Interviewer: A lone tryptophan sits in a loop of this site on UPF0213 protein NMA2126, from Neisseria meningitidis. The binder is an 80-residue minibinder.

The target sequence is: MNASNWSLYLILCENSAFYCGISPNPQQRLAAHTAGKGAKYTRVFKPVAMRIVAGGMDKGTALRQEIAVKKLTAAQKRKLWEQAEKMPSET

The starting binder is: SPEKRRLARVSREAVREVQGMEGVSPETKADMKAVIRVKFALLAGPPDESLFKELESIAGRLSDDPTVILSDIISDELMQ

The predicted pose of the binder on its target:
Amino acid sequence: MNASNWSLYLILCENSAFYCGISPNPQQRLAAHTAGKGAKYTRVFKPVAMRIVAGGMDKGTALRQEIAVKKLTAAQKRKLWEQAEKMPSET
Amino acid sequence: SPEKRRLARVSREAVREVQGMEGVSPETKADMKAVIRVKFALLAGPPDESLFKELESIAGRLSDDPTVILSDIISDELMQ
Repeated sequence: MNASNWSLYLILCENSAFYCGISPNPQQRLAAHTAGKGAKYTRVFKPVAMRIVAGGMDKGTALRQEIAVKKLTAAQKRKLWEQAEKMPSET
Repeated sequence: SPEKRRLARVSREAVREVQGMEGVSPETKADMKAVIRVKFALLAGPPDESLFKELESIAGRLSDDPTVILSDIISDELMQ
């Protein structure tokens, strides 16, 4: 069936806001966002860091989680960010 | 409501972006546009299990790359 390799990530941008996305390869997505080939938002406000909020999901679960997280307030996204494990690029 | 009108505008812009994609079959474009419409219905309204099931069904037909592209097109800040 579908692979369970989808991650939901948050990107902290230079304007202190969070961008939420899903990908089976979040490292590749960070590279795309940093290179200006990702979302329109991250071309305007450059990525500072990325953290994985949830991993090991099938595509359907990832889509549900994306909707849920995109509806959160900034404070709620910050709480998810604080609880998520730092990526190697932050250290 | 102002929020609903903004979501409708963002949805239309996303649909236009998909329609203009090169190298994508009409069938894949149709599925991508359907995902956009369902996602914005879910963003604009309360949780709806039938809409989530529809989203999952359509996305199950899509390969991974179109699904990632749809996440990029629908950015939190484009909704502002």

What kind of evidence are we discussing?

Designer: All the structures and binding outcomes here are computed, and none comes from a measurement. Each design is compared with the working design, the best one up to that point.

Interviewer: What happens with L43->Q, F52->Q and S63->Q together?

Designer: Predicted affinity falls steeply. In the starting binder, L43 on helix 2 rests against target I67, F52 on helix 3 covers target R64 and I67, and loop residue S63 grazes target K59. The altered binder cannot be placed reliably. Polar glutamines plausibly spoil the hydrophobic cover over I67, though no substitution is tested alone.

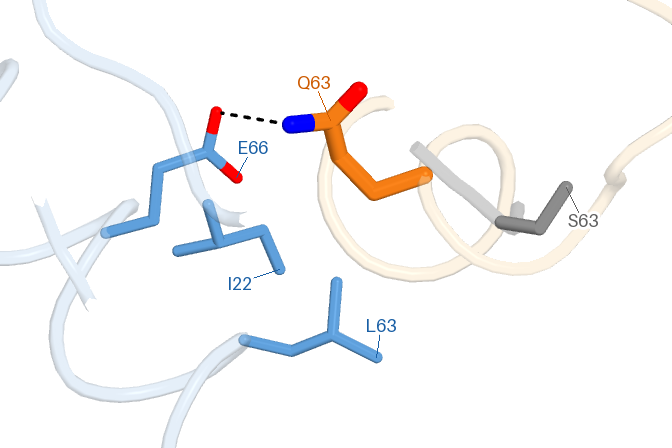
S63->Q near target I22, L63 and E66, with the old binder overlaid on the new pose, the old side chain gray, the new one orange and target residues blue. Only one of the repeated predictions is pictured each time, with dashes for its possible hydrogen bonds; some don't hold up in repeat predictions, and the text doesn't count them.

Interviewer: And G45->D in a loop, with S75->W on helix 4?

Designer: The pair makes predicted affinity fall. Binder position 45 keeps its backbone hydrogen bond to target K71, but the tryptophan gives up serine's packing on target Y19 and finds no lasting partner. The binder shifts, and among other changes its E56 loses a salt bridge to target R64. Either substitution could be responsible.

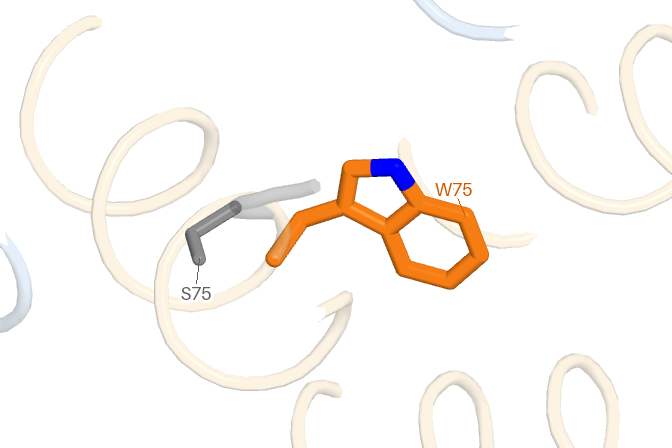
S75->W, with the old binder overlaid on the new pose and no target residue close enough to draw.

Interviewer: What about D72->W on helix 4?

Designer: Predicted affinity holds about level. The aspartate hydrogen-bonds to target Y19 and forms a salt bridge with target R29. In a shifted pose, tryptophan lies against target Y19, G38, A39, K40 and R43, with hydrogen bonds involving backbone atoms. Broader packing may just offset the lost charge pair. The aspartate stays.

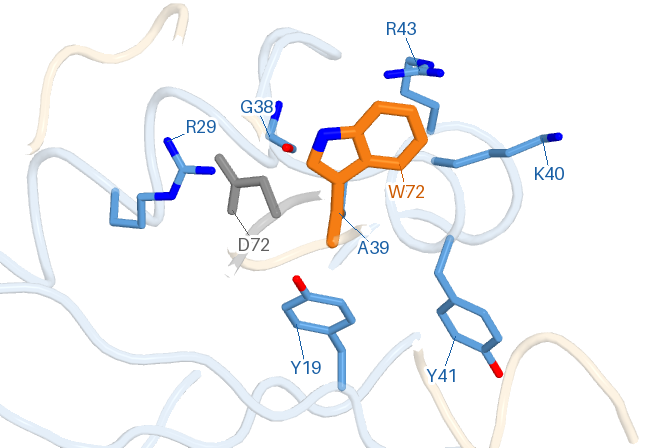
D72->W among target Y19, R29, G38, A39, K40 and R43.

Interviewer: How does K39->R on helix 2 fare alongside D72->N?

Designer: Here predicted affinity falls. Arginine keeps lysine's salt bridge to target E66 and packing on target I67, but brings its positive charge close to target K70. Neutral asparagine reaches target G38, yet loses the bond to Y19 and reduces the R29 salt bridge to a hydrogen bond. Both electrostatic changes could contribute.

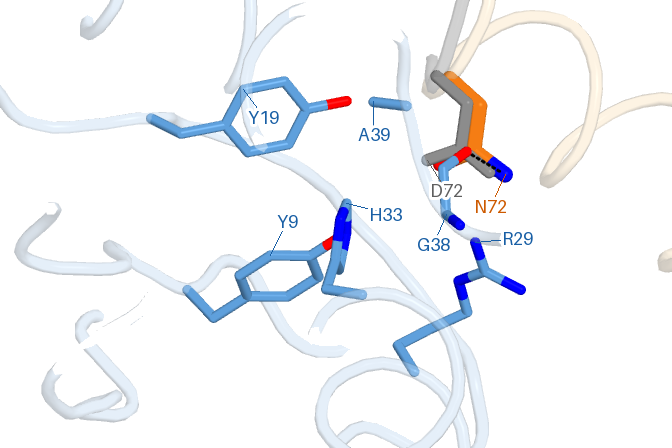
D72->N near target Y19, R29, H33 and G38.

Interviewer: What does E56->Y do on helix 3?

Designer: There is a large fall in predicted affinity. The glutamate sits against target G60 and pairs with target R64, while the tyrosine design has no dependable pose. I infer that this spot suits a negative charge, and that a ring may fit poorly so near the target helix.

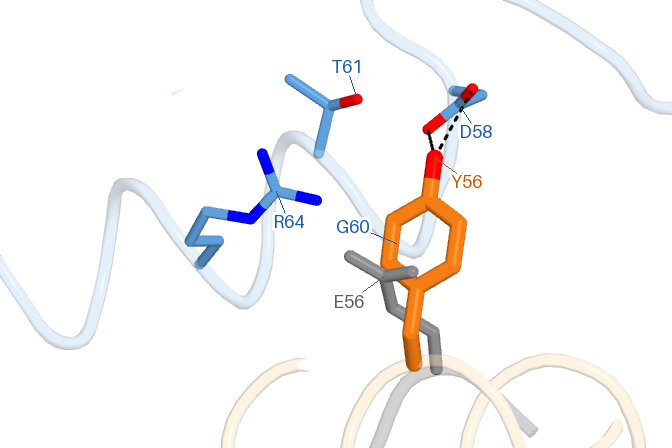
E56->Y beside target D58, G60, T61 and R64.

Interviewer: And T67->W on helix 4?

Designer: Predicted affinity is essentially unchanged. Threonine touches target K59 and W6, the loop tryptophan. The new ring keeps those neighbors and reaches target L63, but binder L55 loses its own contact with L63. That looks like an even trade, and it is not carried forward.

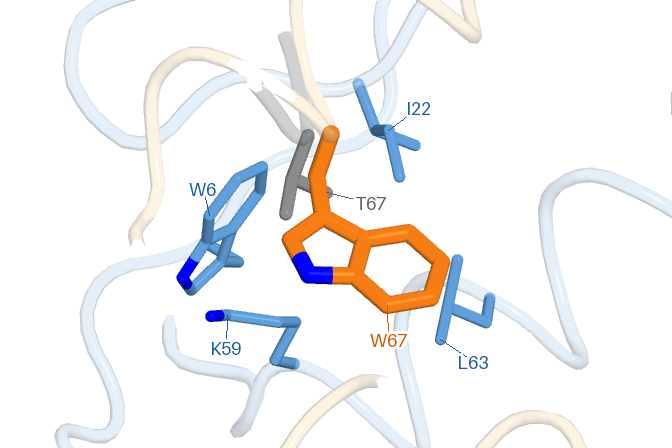
T67->W with target W6, I22, K59 and L63.

Interviewer: Suppose helix 4 takes V68->L, D76->Q and L78->Q.

Designer: Then predicted affinity falls. At binder position 68, leucine meets the same target residues as valine: W6, S23 and R29. Glutamine 76 exchanges a salt bridge to target K70 for packing and hydrogen bonds along the backbone of target A39, K40 and Y41. Position 78, previously free of the target, only brushes K70. The lost charge pair may matter, but the effects cannot be separated.

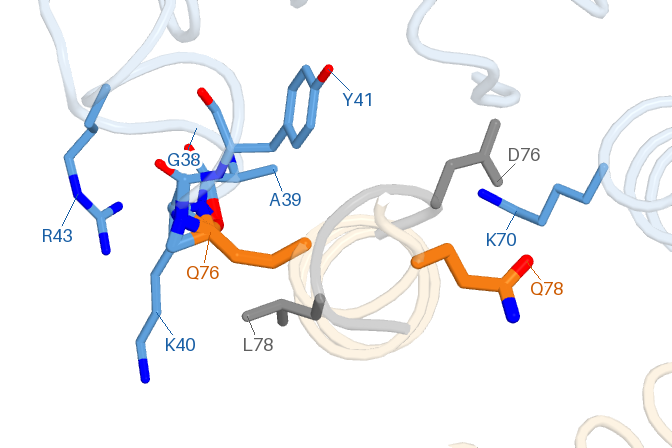
D76->Q and L78->Q near target A39, K40, Y41 and K70, with the old binder overlaid on the new pose.

Interviewer: What comes of S71->R on the same helix?

Designer: Predicted affinity probably falls, though that is uncertain. The serine hydrogen-bonds to target E66 and the backbone of target I22, while its own backbone bonds to target Y19. Arginine holds no stable contact, and the binder moves, breaking the bridge from its E56 to target R64. The long side chain may not fit where serine does.

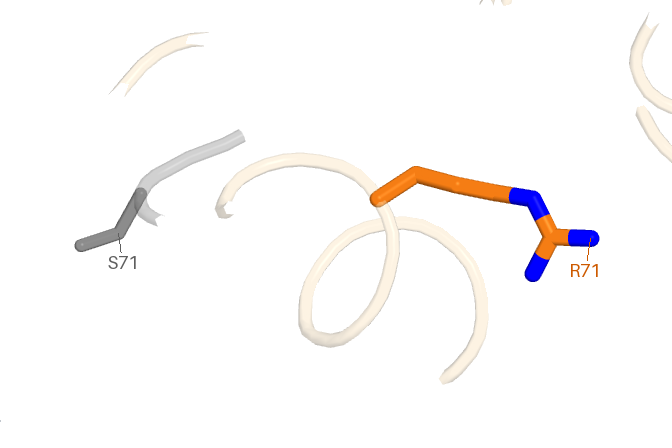
S71->R, with the old binder overlaid on the new pose and no target residue within drawing range.

Interviewer: How about P47->Y in a loop, combined with E56->L?

Designer: Predicted affinity falls sharply. The original proline only skims target K71, whereas the glutamate pairs with target R64, and no trustworthy pose emerges without them. Both designs that remove the charge of binder E56 fare badly, which suggests it matters, although position 47 may share the blame here.

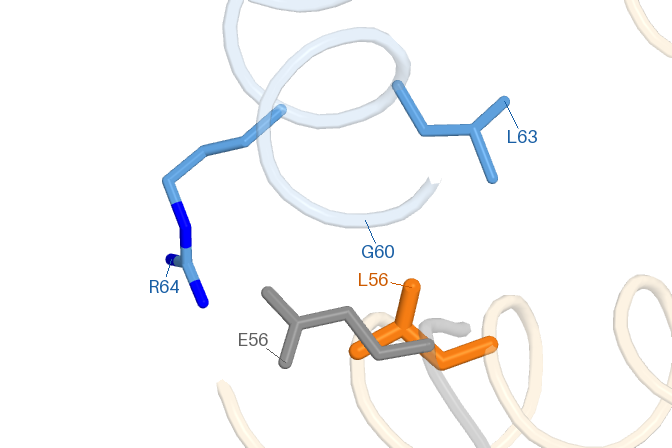
E56->L beside target G60, L63 and R64.

Interviewer: And S75->L by itself?

Designer: It leaves predicted affinity about where it was. Leucine loses serine's contact with target Y19, and as the pose moves, binder D72 lets go of target Y19 and R29. New backbone hydrogen bonds, from binder S63 to target K59 and binder I73 to target Y19, may compensate. The starting sequence is still the working design.

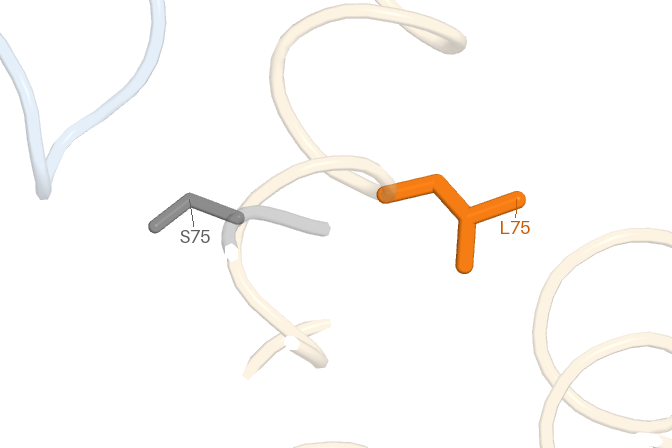
S75->L, with the old binder overlaid on the new pose and no target residue near enough to show.

Interviewer: What do P26->D and V35->F do on helix 2?

Designer: Predicted affinity rises. Neither original residue touches the target consistently, nor does the new aspartate, but phenylalanine reaches target L63. The pose adjusts, bringing binder L43 against target K70 and binder M79 against target Y41, at the cost of some hydrogen bonding. A larger hydrophobic side chain spanning the gap to a leucine is a plausible cause, but it is not isolated. Both substitutions enter the working design.

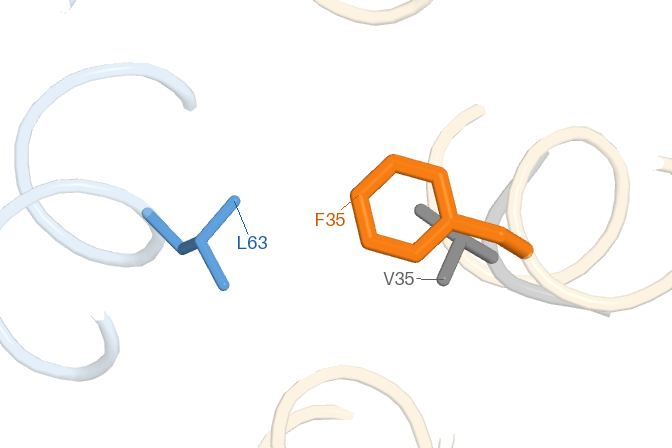
V35->F with target L63.

Interviewer: What about K39->F, a helical turn along?

Designer: That makes predicted affinity rise. Lysine forms a salt bridge with target E66 and touches I67, but in this working design it also lies near the positive target K70. Phenylalanine packs against all of them, and in the shifted pose binder D64 and T67 settle against target W6. Relieving repulsion and covering nonpolar surface apparently outweigh the salt bridge, which also fits the earlier design with arginine here. The phenylalanine is kept.

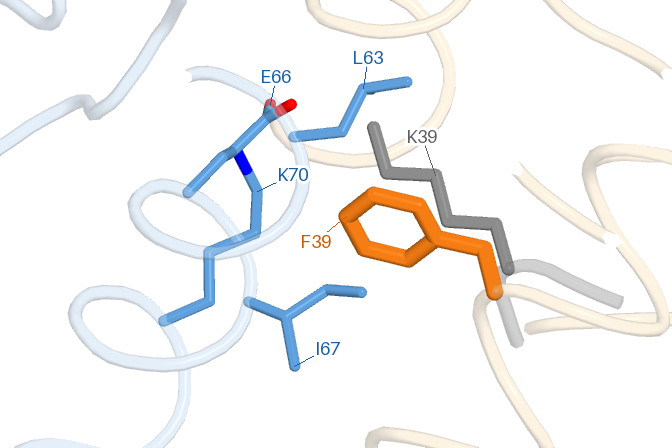
K39->F with target L63, E66, I67 and K70.

Interviewer: Where does S75->G take it?

Designer: To a fall in predicted affinity. By now the serine rests on target Y19 and hydrogen-bonds to target K70 and the backbone of target C20. Glycine hardly reaches Y19 or K70, and binder E77 loses its salt bridge to target K40. The missing hydroxyl likely matters in this pose, and glycine may also loosen the helix, so serine stays.

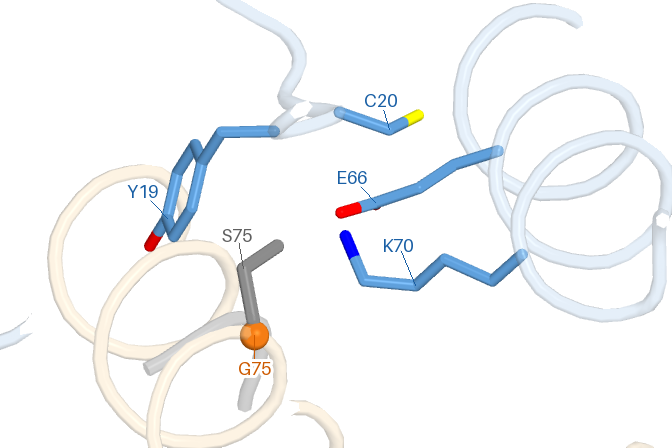
S75->G near target Y19, C20, E66 and K70.

Interviewer: And E22->P, in a binder loop?

Designer: Predicted affinity scarcely moves. Neither residue engages the target steadily, which may explain the indifference. Elsewhere, binder L43 gains contact with target K70 and binder E77 loses its bridge to target K40. The proline is not adopted.

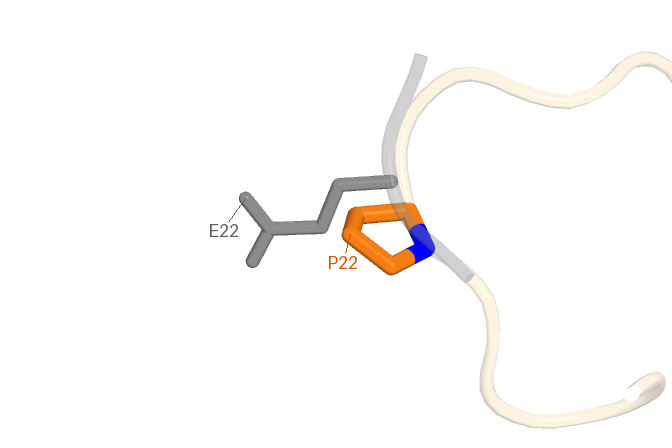
E22->P, with no target residue close enough to draw.

Interviewer: What follows from V24->F in a loop, R61->K on helix 3 and P66->E on helix 4?

Designer: A rise in predicted affinity, so all three join the working design. None of these binder positions has a persistent target contact before or after. Binder D72 even loses a backbone hydrogen bond to target Y19, and binder E77 its bridge to target K40, so the contacts do not explain the result. Replacing proline might steady helix 4, but that is conjecture.

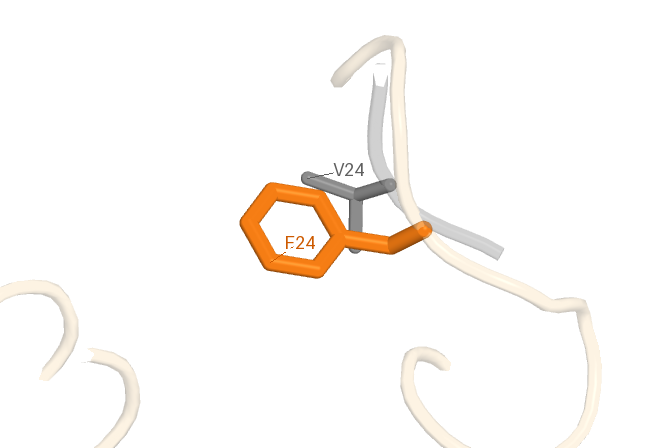
V24->F, with no target residue within drawing range.

Interviewer: How does D64->Y fare on helix 4?

Designer: Predicted affinity stays much the same. Aspartate touches target W6 and forms a salt bridge with target K59, while tyrosine lies against target W6, P24 and K59. Ring packing seems to stand in for the charge pair without bettering it, and the working design keeps aspartate.

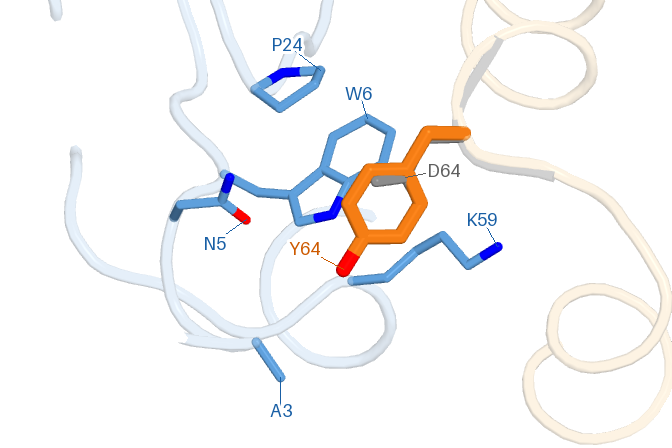
D64->Y near target W6, P24 and K59.

Interviewer: What does T67->W do in the present working design?

Designer: This time predicted affinity falls. Threonine now hydrogen-bonds to target K59 as well as touching it and W6. Tryptophan adds packing on target I22 and L63 but loses that bond. Binder A59 and L62 also lose their backbone bonds to target K59, and binder L55 leaves target L63. The earlier tryptophan design spares those backbone bonds, which may be why the same substitution is neutral there.

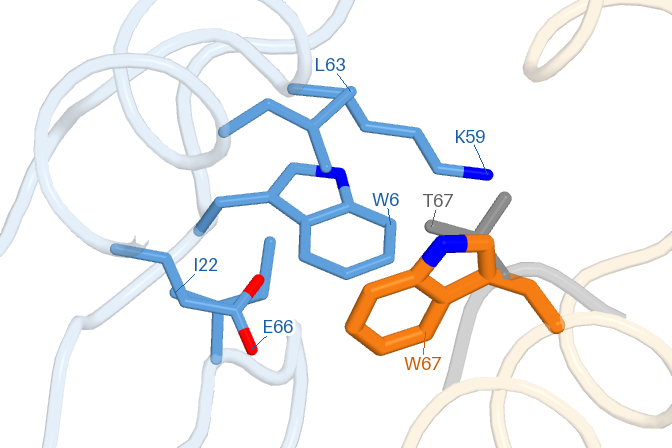
T67->W among target W6, I22, K59, L63 and E66.

Interviewer: Which design is best overall?

Designer: The one carrying V24->F, P26->D, V35->F, K39->F, R61->K and P66->E. Its predicted affinity is far above that of the start, and its interface is modelled with confidence.

Its sequence is: SPEKRRLARVSREAVREVQGMEGFSDETKADMKAFIRVFFALLAGPPDESLFKELESIAGKLSDDETVILSDIISDELMQ

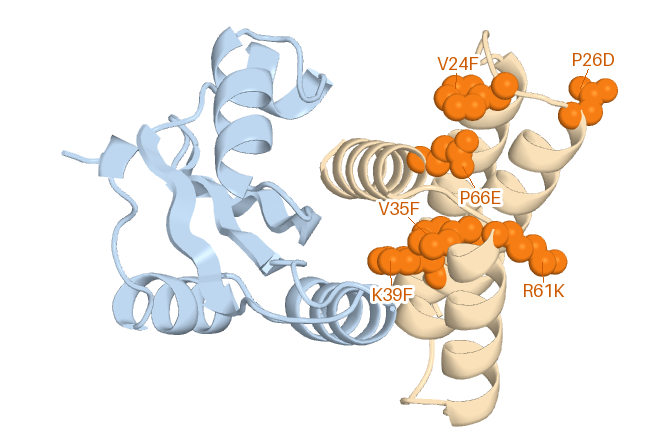
The whole final complex, with the target pale blue, the binder pale orange and side chains that differ from the start as orange spheres.

Interviewer: So what does this target want from a binder?

Designer: The predictions favor hydrophobic cover over target L63 and I67, supplied by binder F35, F39, L42, L43, F52 and L55, with acidic binder E49 and E56 pairing with target R64 alongside. Around target W6 and K59, they favor binder T67 and V68, either aspartate or tyrosine at 64, and intact backbone hydrogen bonds to K59.

Further along helix 4, the favored design uses small polar side chains: binder S71 for target E66, D72 for target Y19 and R29, S75 for target C20 and K70, and D76 for the backbone of target K40 and Y41. Tryptophan at 72 or leucine at 75 is tolerated in the starting design, without gain.

The predictions argue against making the hydrophobic patch polar, removing the charge at binder position 56, keeping a positive charge at 39, or using glycine at 75. They also disfavor tryptophan at 67 where it disturbs the bonds to target K59, and probably arginine at 71.